Antibody Fv variants against a DUF4913 domain-containing protein

The target is a DUF4913 domain-containing protein from Actinomycetaceae: MSNEEQTPDLYYPTVDVFVRSFLVRIYERALPKGRMTWCPQWWKHDEAVYRLQALWLAWEHMRVNDGPISSAQWLVSYADPIMTVLLDNDGPFKGCSVEGGHRDLRPHPDGELPCEVADPQAIAPRE

The starting Fv, with heavy (HC) and light (LC) chains each numbered sequentially: VH: QVQLVQSGAEVKKPGASVKVSCKASGYGFDQDSYHWVRQAPGQGLEWMGRIFPGLSVKKYAPRLQDRVTMTRDTSTSTVYMELSSLRSEDTAVYYCARTPQLRVPDVKQELYWGQGTTVTVSS VL: DVVMTQSPLSLPVTLGQPASISCKSSQSLLDDYGENLLNWFQQRPGQSPRRLIYKASNRDSGVPDRFSGSGSGTDFTLKISRVEAEDVGVYYCMQDDGTSFTFGQGTRLEIK

Backbone model:
Amino acid sequence: MSNEEQTPDLYYPTVDVFVRSFLVRIYERALPKGRMTWCPQWWKHDEAVYRLQALWLAWEHMRVNDGPISSAQWLVSYADPIMTVLLDNDGPFKGCSVEGGHRDLRPHPDGELPCEVADPQAIAPRE
Amino acid sequence: QVQLVQSGAEVKKPGASVKVSCKASGYGFDQDSYHWVRQAPGQGLEWMGRIFPGLSVKKYAPRLQDRVTMTRDTSTSTVYMELSSLRSEDTAVYYCARTPQLRVPDVKQELYWGQGTTVTVSS
Amino acid sequence: DVVMTQSPLSLPVTLGQPASISCKSSQSLLDDYGENLLNWFQQRPGQSPRRLIYKASNRDSGVPDRFSGSGSGTDFTLKISRVEAEDVGVYYCMQDDGTSFTFGQGTRLEIK
Repeated sequence: MSNEEQTPDLYYPTVDVFVRSFLVRIYERALPKGRMTWCPQWWKHDEAVYRLQALWLAWEHMRVNDGPISSAQWLVSYADPIMTVLLDNDGPFKGCSVEGGHRDLRPHPDGELPCEVADPQAIAPRE
Repeated sequence: QVQLVQSGAEVKKPGASVKVSCKASGYGFDQDSYHWVRQAPGQGLEWMGRIFPGLSVKKYAPRLQDRVTMTRDTSTSTVYMELSSLRSEDTAVYYCARTPQLRVPDVKQELYWGQGTTVTVSS
Repeated sequence: DVVMTQSPLSLPVTLGQPASISCKSSQSLLDDYGENLLNWFQQRPGQSPRRLIYKASNRDSGVPDRFSGSGSGTDFTLKISRVEAEDVGVYYCMQDDGTSFTFGQGTRLEIK
């Protein structure tokens, strides 16, 4: 087993605190129209929630366990790749912007990626 | 559907230990927090502590921190609460409760309770 | 350290009449979004607690609309517009701050 049972408590108690108090302050930059975008209500995007939650957990783990170079490792190995995907204009925030806010009204081409199922009611999404 | 199923009732003598389990179903075991709350007969609800199983991070109520240990087993999606040096005052129903680590305006803060586990400490 | 204080601790009510329960916290329960991190629970005899209200005023799934919550900051109220026999039990306010739970003492609601 790892040593996580002896770790300090979470520095950022929830992922939303991590994002607003730390992450977005680090990634302050121009967002060229048509190339990069951000959604100020990022939590309305399931992919962003999943990615940012993973990023937050990695940060909390590495802060305690990976010694003094953990910030550089976290940034290069996890934060930059995840943020590159999120900030891509064709990524999860397509149609949203800092200025215009969250946009639900633009039709998503496919919504969820399709897969075949034997019984549609056998797979219930988490609400 | 999220469900929490706790282990069965326990009868213990003073000075013993008890370990109560809480098995989670559904998605996101590693992404939620699990709280333990107990209730002595005729008394109110007492928070005992919280474990975040994704990182095995714990916080205990100060009154209990010398006697309570919370652990988890990710392979079975189960959290555990162990209370040592039992006293008659520890006779209670013990509940686990599950809630997410995301707090934003448009997301309902889901909260799920286990069915409770009766622990009786008697000589 | 937040302290949650309920009043009254015992509340006898005539069937069909309204009931009101107060919860006061020692510190503001507002989060950074302006939402109150205050829940109300009902516990019927022999049952697990059931959440009625979250974020001070939102009814949880399946909760009858005769239950309502109000208040902000440090002062909160749970109201039952018309008490029914099934409402007998103990009511708790609770803060969930993302790390821990803090409960009030409970208010026992009884039918006269």

Every structure and outcome here is a computed prediction, not a laboratory measurement.

1. The first round makes LC G98V, at a CDR-L3 glycine that only grazes target Pro13 and Thr14. What is the verdict? Prediction: beneficial. The valine rests against Thr14, HC Gln101 reaches the same residue, and LC Tyr33 gains a hydrogen bond to target Asp16, though HC Arg50 loses its salt bridge to target Asp9. A small nonpolar side chain may help seat the target's loop. The edit joins the parent sequence, the best design so far.

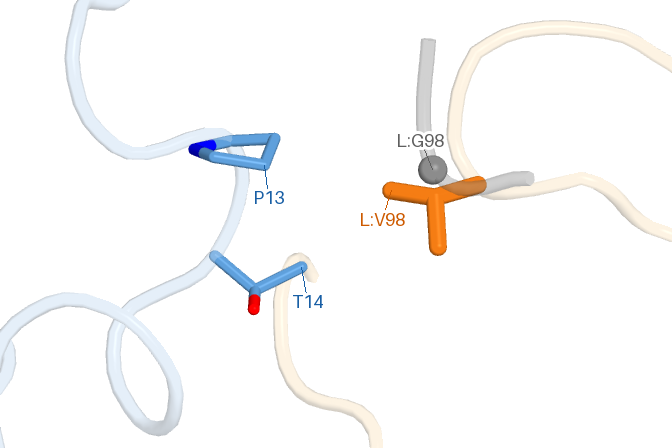
LC G98V beside target Pro13 and Thr14, with the old residue in gray, the new in orange and the target's in blue. Dashes in these pictures mark polar contacts in a single prediction; the discussion ignores those that don't recur across predictions.

2. HC L55Y/P105I changes a leucine lying against target Leu57, Glu60 and His61, and a proline lying against target Trp43. Does the pair make this binder stickier? Prediction: no, far less sticky. The variant has no reliable bound arrangement, so there are no contacts to explain the drop. Both replacements are bulkier and may crowd the interface, but neither can be blamed alone.

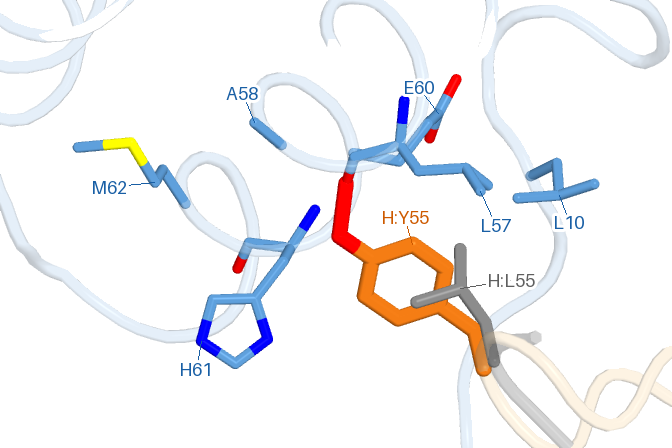
HC L55Y with nearby target residues, including Leu57, Glu60 and His61.

3. This round combines HC Q101L/LC V98T. The glutamine hydrogen-bonds to the backbone of target Pro13, pairs its own backbone with that of target Val15, and touches target Thr14 and Trp56. The valine also touches Thr14. Does binding go up, go down or stay flat? Prediction: down. LC Thr98 keeps its contact, but HC Leu101 retains only Trp56. Losing the hydrogen bonds is a plausible cause, although the two edits are not separated.

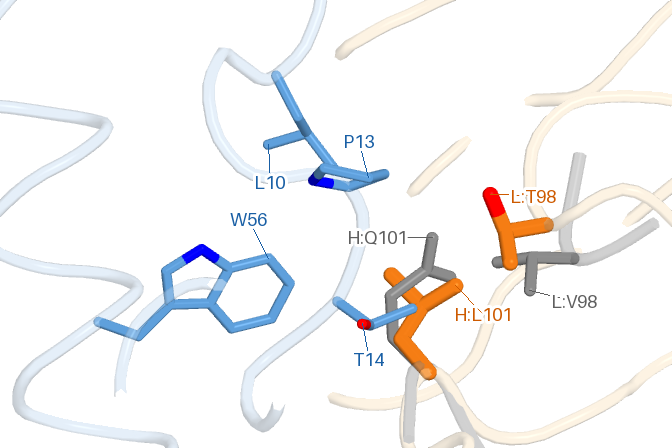
HC Q101L/LC V98T with target Leu10, Pro13, Thr14 and Trp56.

4. HC V104L lengthens a CDR-H3 side chain that sits against target Asp16 and Trp43. Is this a stronger or weaker binder than the parent sequence? Prediction: weaker. Leucine keeps both contacts and adds target Trp42, but HC Gln101 loses its backbone hydrogen bond with target Val15 and its contact with target Thr14. The extra length may push the loop out of position, costing more than the new contact provides.

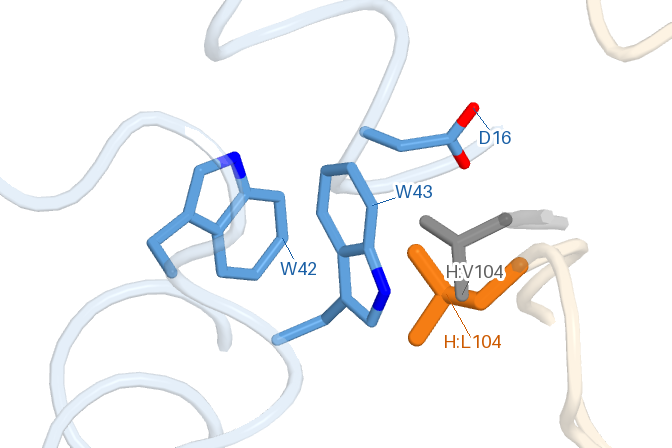
HC V104L among target Asp16, Trp42 and Trp43.

5. HC Q31Y replaces a CDR-H1 glutamine that touches target Gln53. On a budget that covers only improved binders, does it qualify? Prediction: it qualifies; binding goes up. Tyrosine keeps Gln53 and extends to Ala54 and Leu57 on the same target helix. Its broad ring probably covers that nonpolar patch better than a flexible, polar glutamine can. The edit is carried into the parent sequence.

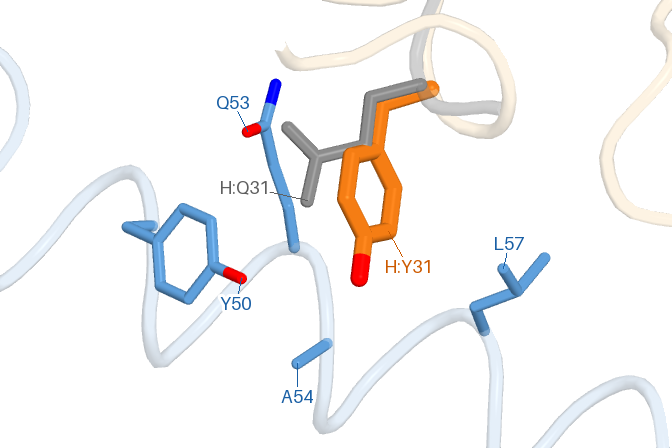
HC Q31Y alongside target Tyr50, Gln53, Ala54 and Leu57.

6. HC Y31F/V107A removes the hydroxyl from the ring covering target Gln53, Ala54 and Leu57, and trims a valine that just brushes target Trp43. Does this improve or worsen binding? Prediction: neither; it looks neutral. Phenylalanine holds the same patch and adds target Tyr50, while alanine remains at the fringe of Trp43. This suggests that the ring matters more than the hydroxyl, unless the edits offset each other. The parent sequence stays.

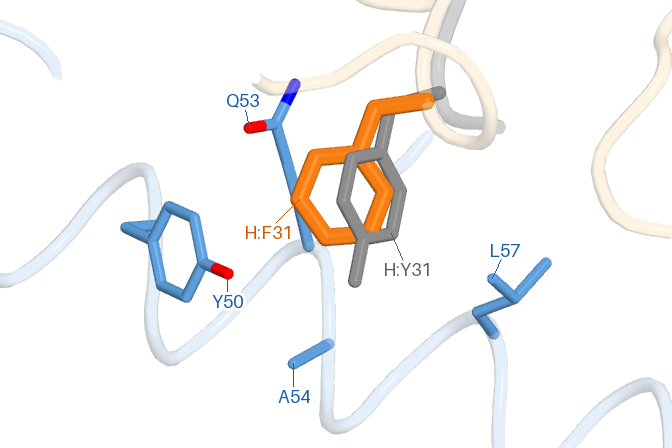
HC Y31F with target Tyr50, Gln53, Ala54 and Leu57.

7. HC Y27S removes a CDR-H1 ring that leans on target Tyr50. What is the verdict? Prediction: neutral. Serine makes no lasting contact with the target, so the original pairing of tyrosines probably contributes little. A residue can touch the target and still be dispensable. The edit is not kept.

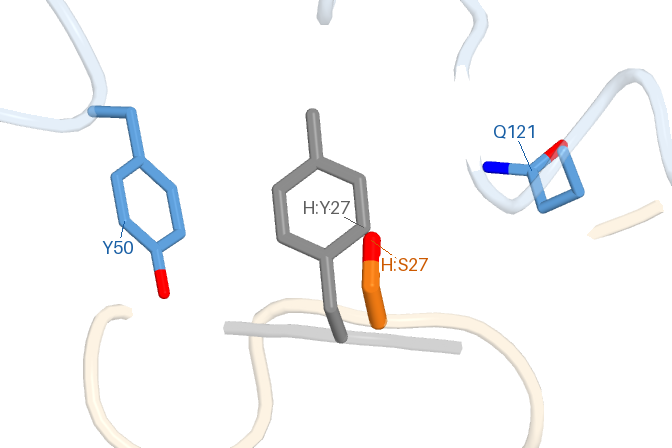
HC Y27S with target Tyr50 and Gln121.

8. HC V104P/LC V98A changes two valines, the first touching target Asp16 and Trp43, the second target Thr14. Do these edits make the binder stickier? Prediction: yes, stickier. Proline keeps only Trp43, and alanine merely skims target Pro13 and Thr14. However, HC Leu102 trades Asp16 for target Trp42 and Val49, and HC Arg50 regains its salt bridge to target Asp9. Proline's restricted backbone may hold CDR-H3 so that the leucine finds nonpolar neighbors, but the credit cannot be divided. Both edits enter the parent sequence.

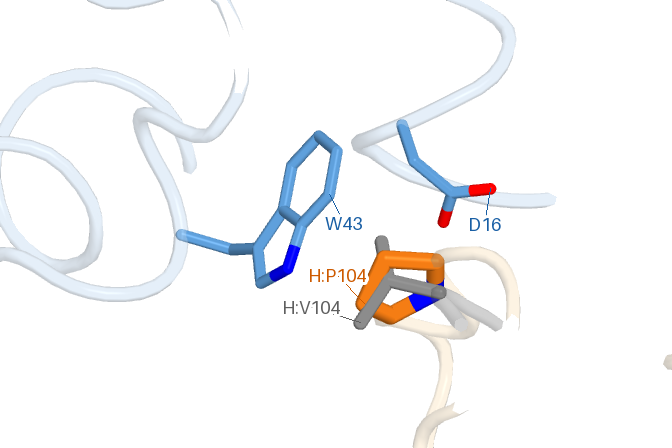
HC V104P next to target Asp16 and Trp43.

9. HC Y31K/R103Y replaces the tyrosine now resting on target Gln53 and Leu57, and an arginine that touches target Thr14 while its backbone hydrogen-bonds to target Asp16. Does the pair qualify as an improvement? Prediction: it doesn't; binding goes down. HC Tyr103 preserves the arginine's contacts, while HC Lys31 touches target Tyr50 and Gln53 but gives up Leu57. Uncovering that leucine could hurt, as could removing a positive charge near Asp16.

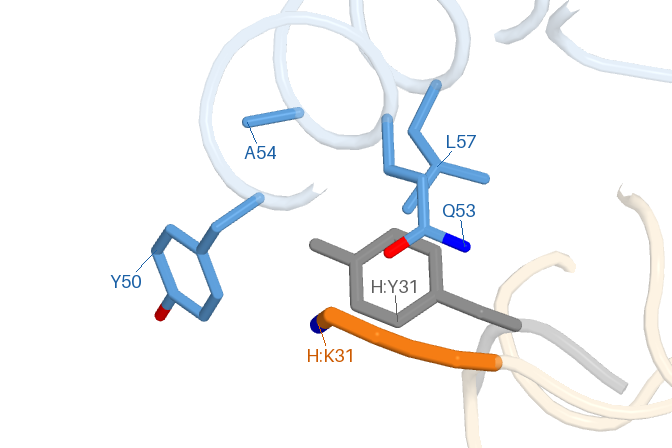
HC Y31K with target Tyr50, Gln53, Ala54 and Leu57.

10. HC R103Q/P105Y alters the arginine at target Thr14 and Asp16, together with a proline on target Trp43. Does this improve or worsen binding? Prediction: it worsens it greatly. Neither new residue holds a steady contact. HC Gln101 also loses its hydrogen bond to target Pro13, and LC Tyr33 its bond to Asp16. Despite some new contacts elsewhere, the pair appears to unseat much of CDR-H3.

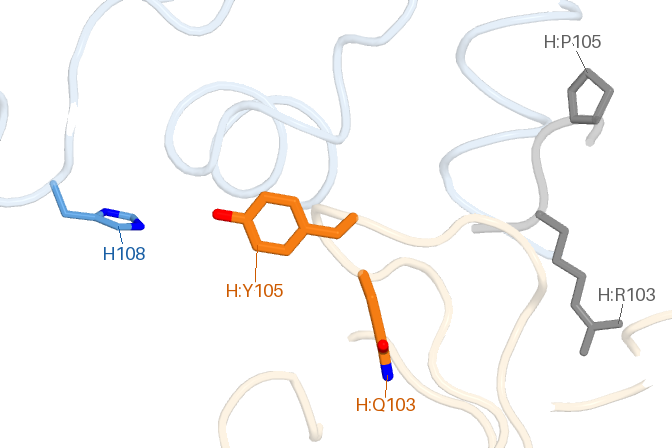
HC R103Q/P105Y with target His108, the old binder overlaid on the new pose.

11. HC P105Y now comes alone, replacing that proline on target Trp43. Is binding up, down or flat? Prediction: down. Tyrosine still meets Trp43, and HC Asp106 even gains hydrogen bonds to target Gln41 and Trp43, so the contacts do not explain the loss. Proline's rigidity may be what matters. The milder drop suggests that HC R103Q adds to the damage in round 10.

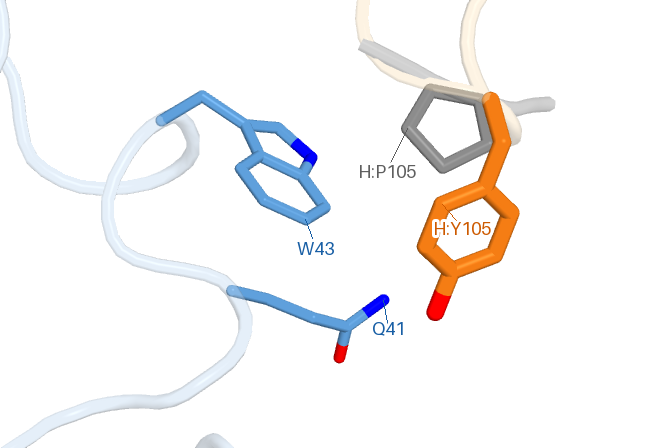
HC P105Y beside target Gln41 and Trp43.

12. HC L55R puts a charge in place of the CDR-H2 leucine touching target Leu57, Glu60 and His61. Is the variant stronger or weaker than the parent sequence? Prediction: weaker. Arginine hydrogen-bonds to His61, keeps Glu60 and reaches target Leu10, but leaves Leu57. The salt bridge from HC Arg50 to target Asp9 also disappears. A compact nonpolar side chain seems to suit this site better, even with a glutamate nearby.

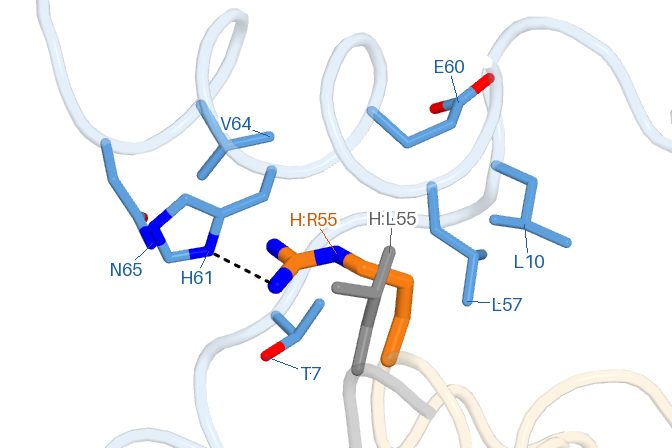
HC L55R among target residues including Leu10, Leu57, Glu60 and His61.

13. HC K59H/R103Y changes a lysine that scarcely reaches target Asp9, plus the arginine at target Thr14 and Asp16. If only improved binders make the cut, does this one? Prediction: it doesn't; binding goes down. Histidine hydrogen-bonds to Asp9 and tyrosine keeps the arginine's contacts, but the binder shifts and HC Arg50 loses its salt bridge to Asp9. That may be a poor exchange, though HC R103Y, shared with round 9, could also be responsible.

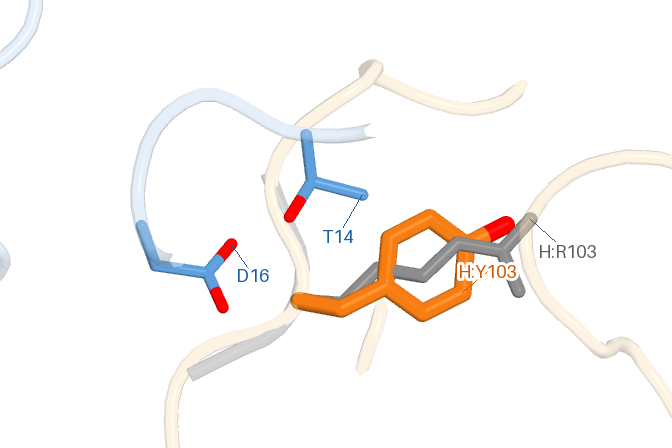
HC R103Y beside target Thr14 and Asp16.

14. HC R50K/R103H replaces two arginines, one paired with target Asp9 and the other contacting target Thr14 and Asp16. Does this improve or worsen binding? Prediction: it worsens it. Histidine retains the old contacts, but lysine finds no stable partner, the binder shifts, and HC Leu102 leaves target Val49. Lysine may lack the reach and forked tip that let arginine engage Asp9, although its effect is not isolated here.

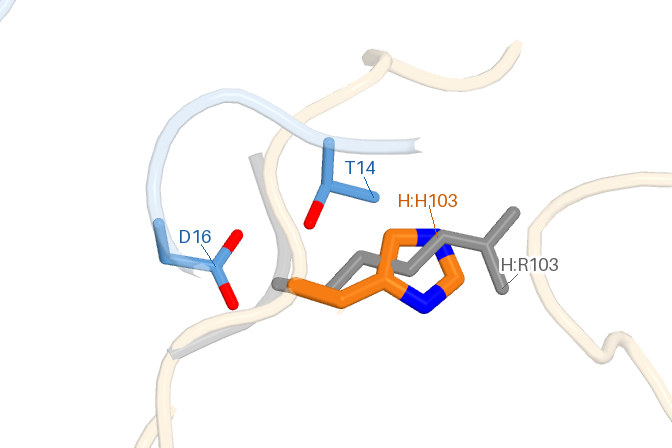
HC R103H beside target Thr14 and Asp16.

15. HC F52I removes a CDR-H2 ring nestled among target Leu10, Trp56 and Leu57. What is the verdict? Prediction: detrimental. Isoleucine touches only Leu10, losing both helix residues. Being hydrophobic is apparently not enough here: spanning the target's loop and helix seems to require phenylalanine's length and flat face.

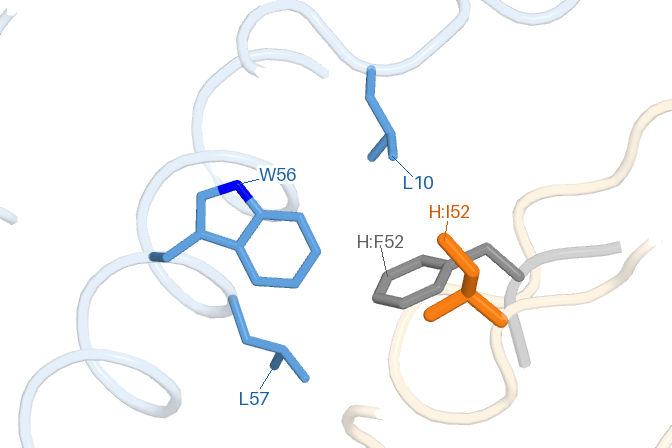
HC F52I among target Leu10, Trp56 and Leu57.

16. HC Q101W replaces the glutamine that hydrogen-bonds to target Pro13 and Val15 and rests on target Trp56. Does it make the binder stickier? Prediction: no, far less sticky. Tryptophan keeps the backbone bond to Val15 and presses against target Val15, Gln53 and Trp56, but the bond to Pro13 is gone. Leucine loses that bond too in round 3, suggesting that this site needs a slim, polar side chain more than extra hydrophobic surface.

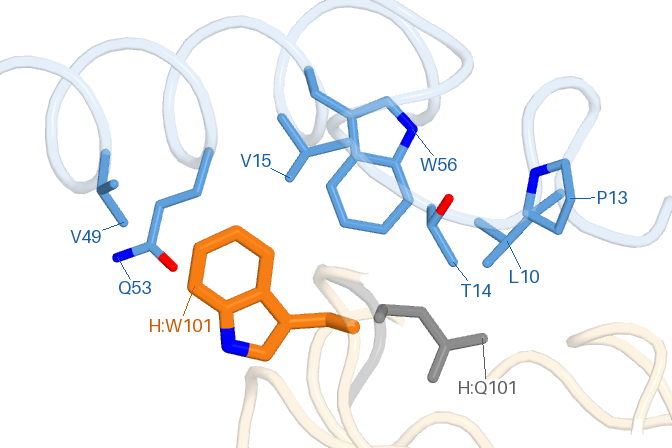
HC Q101W with target residues including Pro13, Val15, Gln53 and Trp56.

17. HC P104R exchanges a proline touching target Trp43 for a long, charged residue. Is binding up, down or flat? Prediction: down. Arginine still touches Trp43, and LC Tyr33 gains a hydrogen bond to target Arg20, so the contacts offer no clear explanation. Together with round 4, the result suggests that this position prefers a compact residue that limits loop motion.

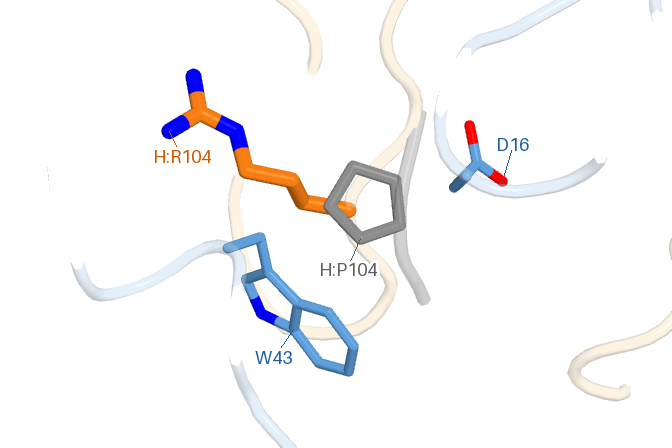
HC P104R next to target Asp16 and Trp43.

The best design overall is the parent sequence from round 8, which differs from the start by HC Q31Y/HC V104P/LC G98A. It is predicted to bind far better than the starting Fv, and its interface is modelled with confidence.

Its sequence: VH: QVQLVQSGAEVKKPGASVKVSCKASGYGFDYDSYHWVRQAPGQGLEWMGRIFPGLSVKKYAPRLQDRVTMTRDTSTSTVYMELSSLRSEDTAVYYCARTPQLRPPDVKQELYWGQGTTVTVSS VL: DVVMTQSPLSLPVTLGQPASISCKSSQSLLDDYGENLLNWFQQRPGQSPRRLIYKASNRDSGVPDRFSGSGSGTDFTLKISRVEAEDVGVYYCMQDDATSFTFGQGTRLEIK

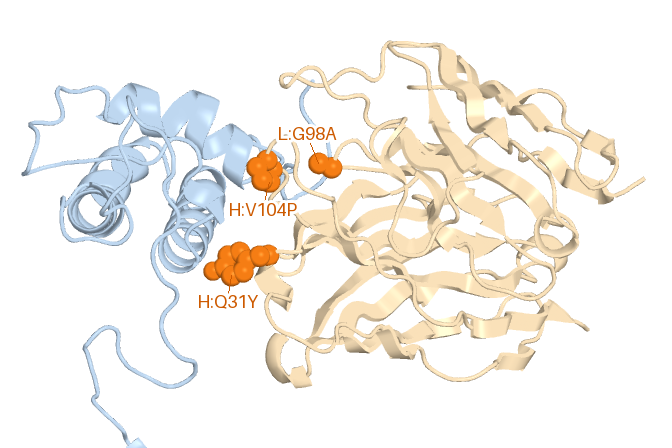
The whole final complex, with the target in pale blue, the binder in pale orange and side chains that differ from the start as orange spheres.

What does this target want from a binder? The predictions favor a well-shaped CDR-H3 running along target Pro13 to Asp16 and on to Trp42 and Trp43. They prefer glutamine at HC 101, to bond with the target's backbone, and prolines at HC 104 and 105 against Trp43. HC Leu102 supplies nonpolar contact and LC Tyr33 engages target Asp16 and Arg20, though neither is tested by an edit.

Along the target helix from Gln53 to His61, the predictions favor an aromatic ring at HC 31, phenylalanine at HC 52 and leucine at HC 55. Arginine looks the safest choice at HC 50 and 103, near target Asp9 and Asp16, although both are changed only in paired edits. A small nonpolar residue suits LC 98, and HC 27 can do without its ring.

The changes to avoid, on these predictions, are hydrophobic replacements at HC 101, long or bulky side chains at HC 55, 104 and 105, and loss of the ring at HC 52. Added contacts alone are a poor guide, since several variants gain them and are still predicted to bind more weakly.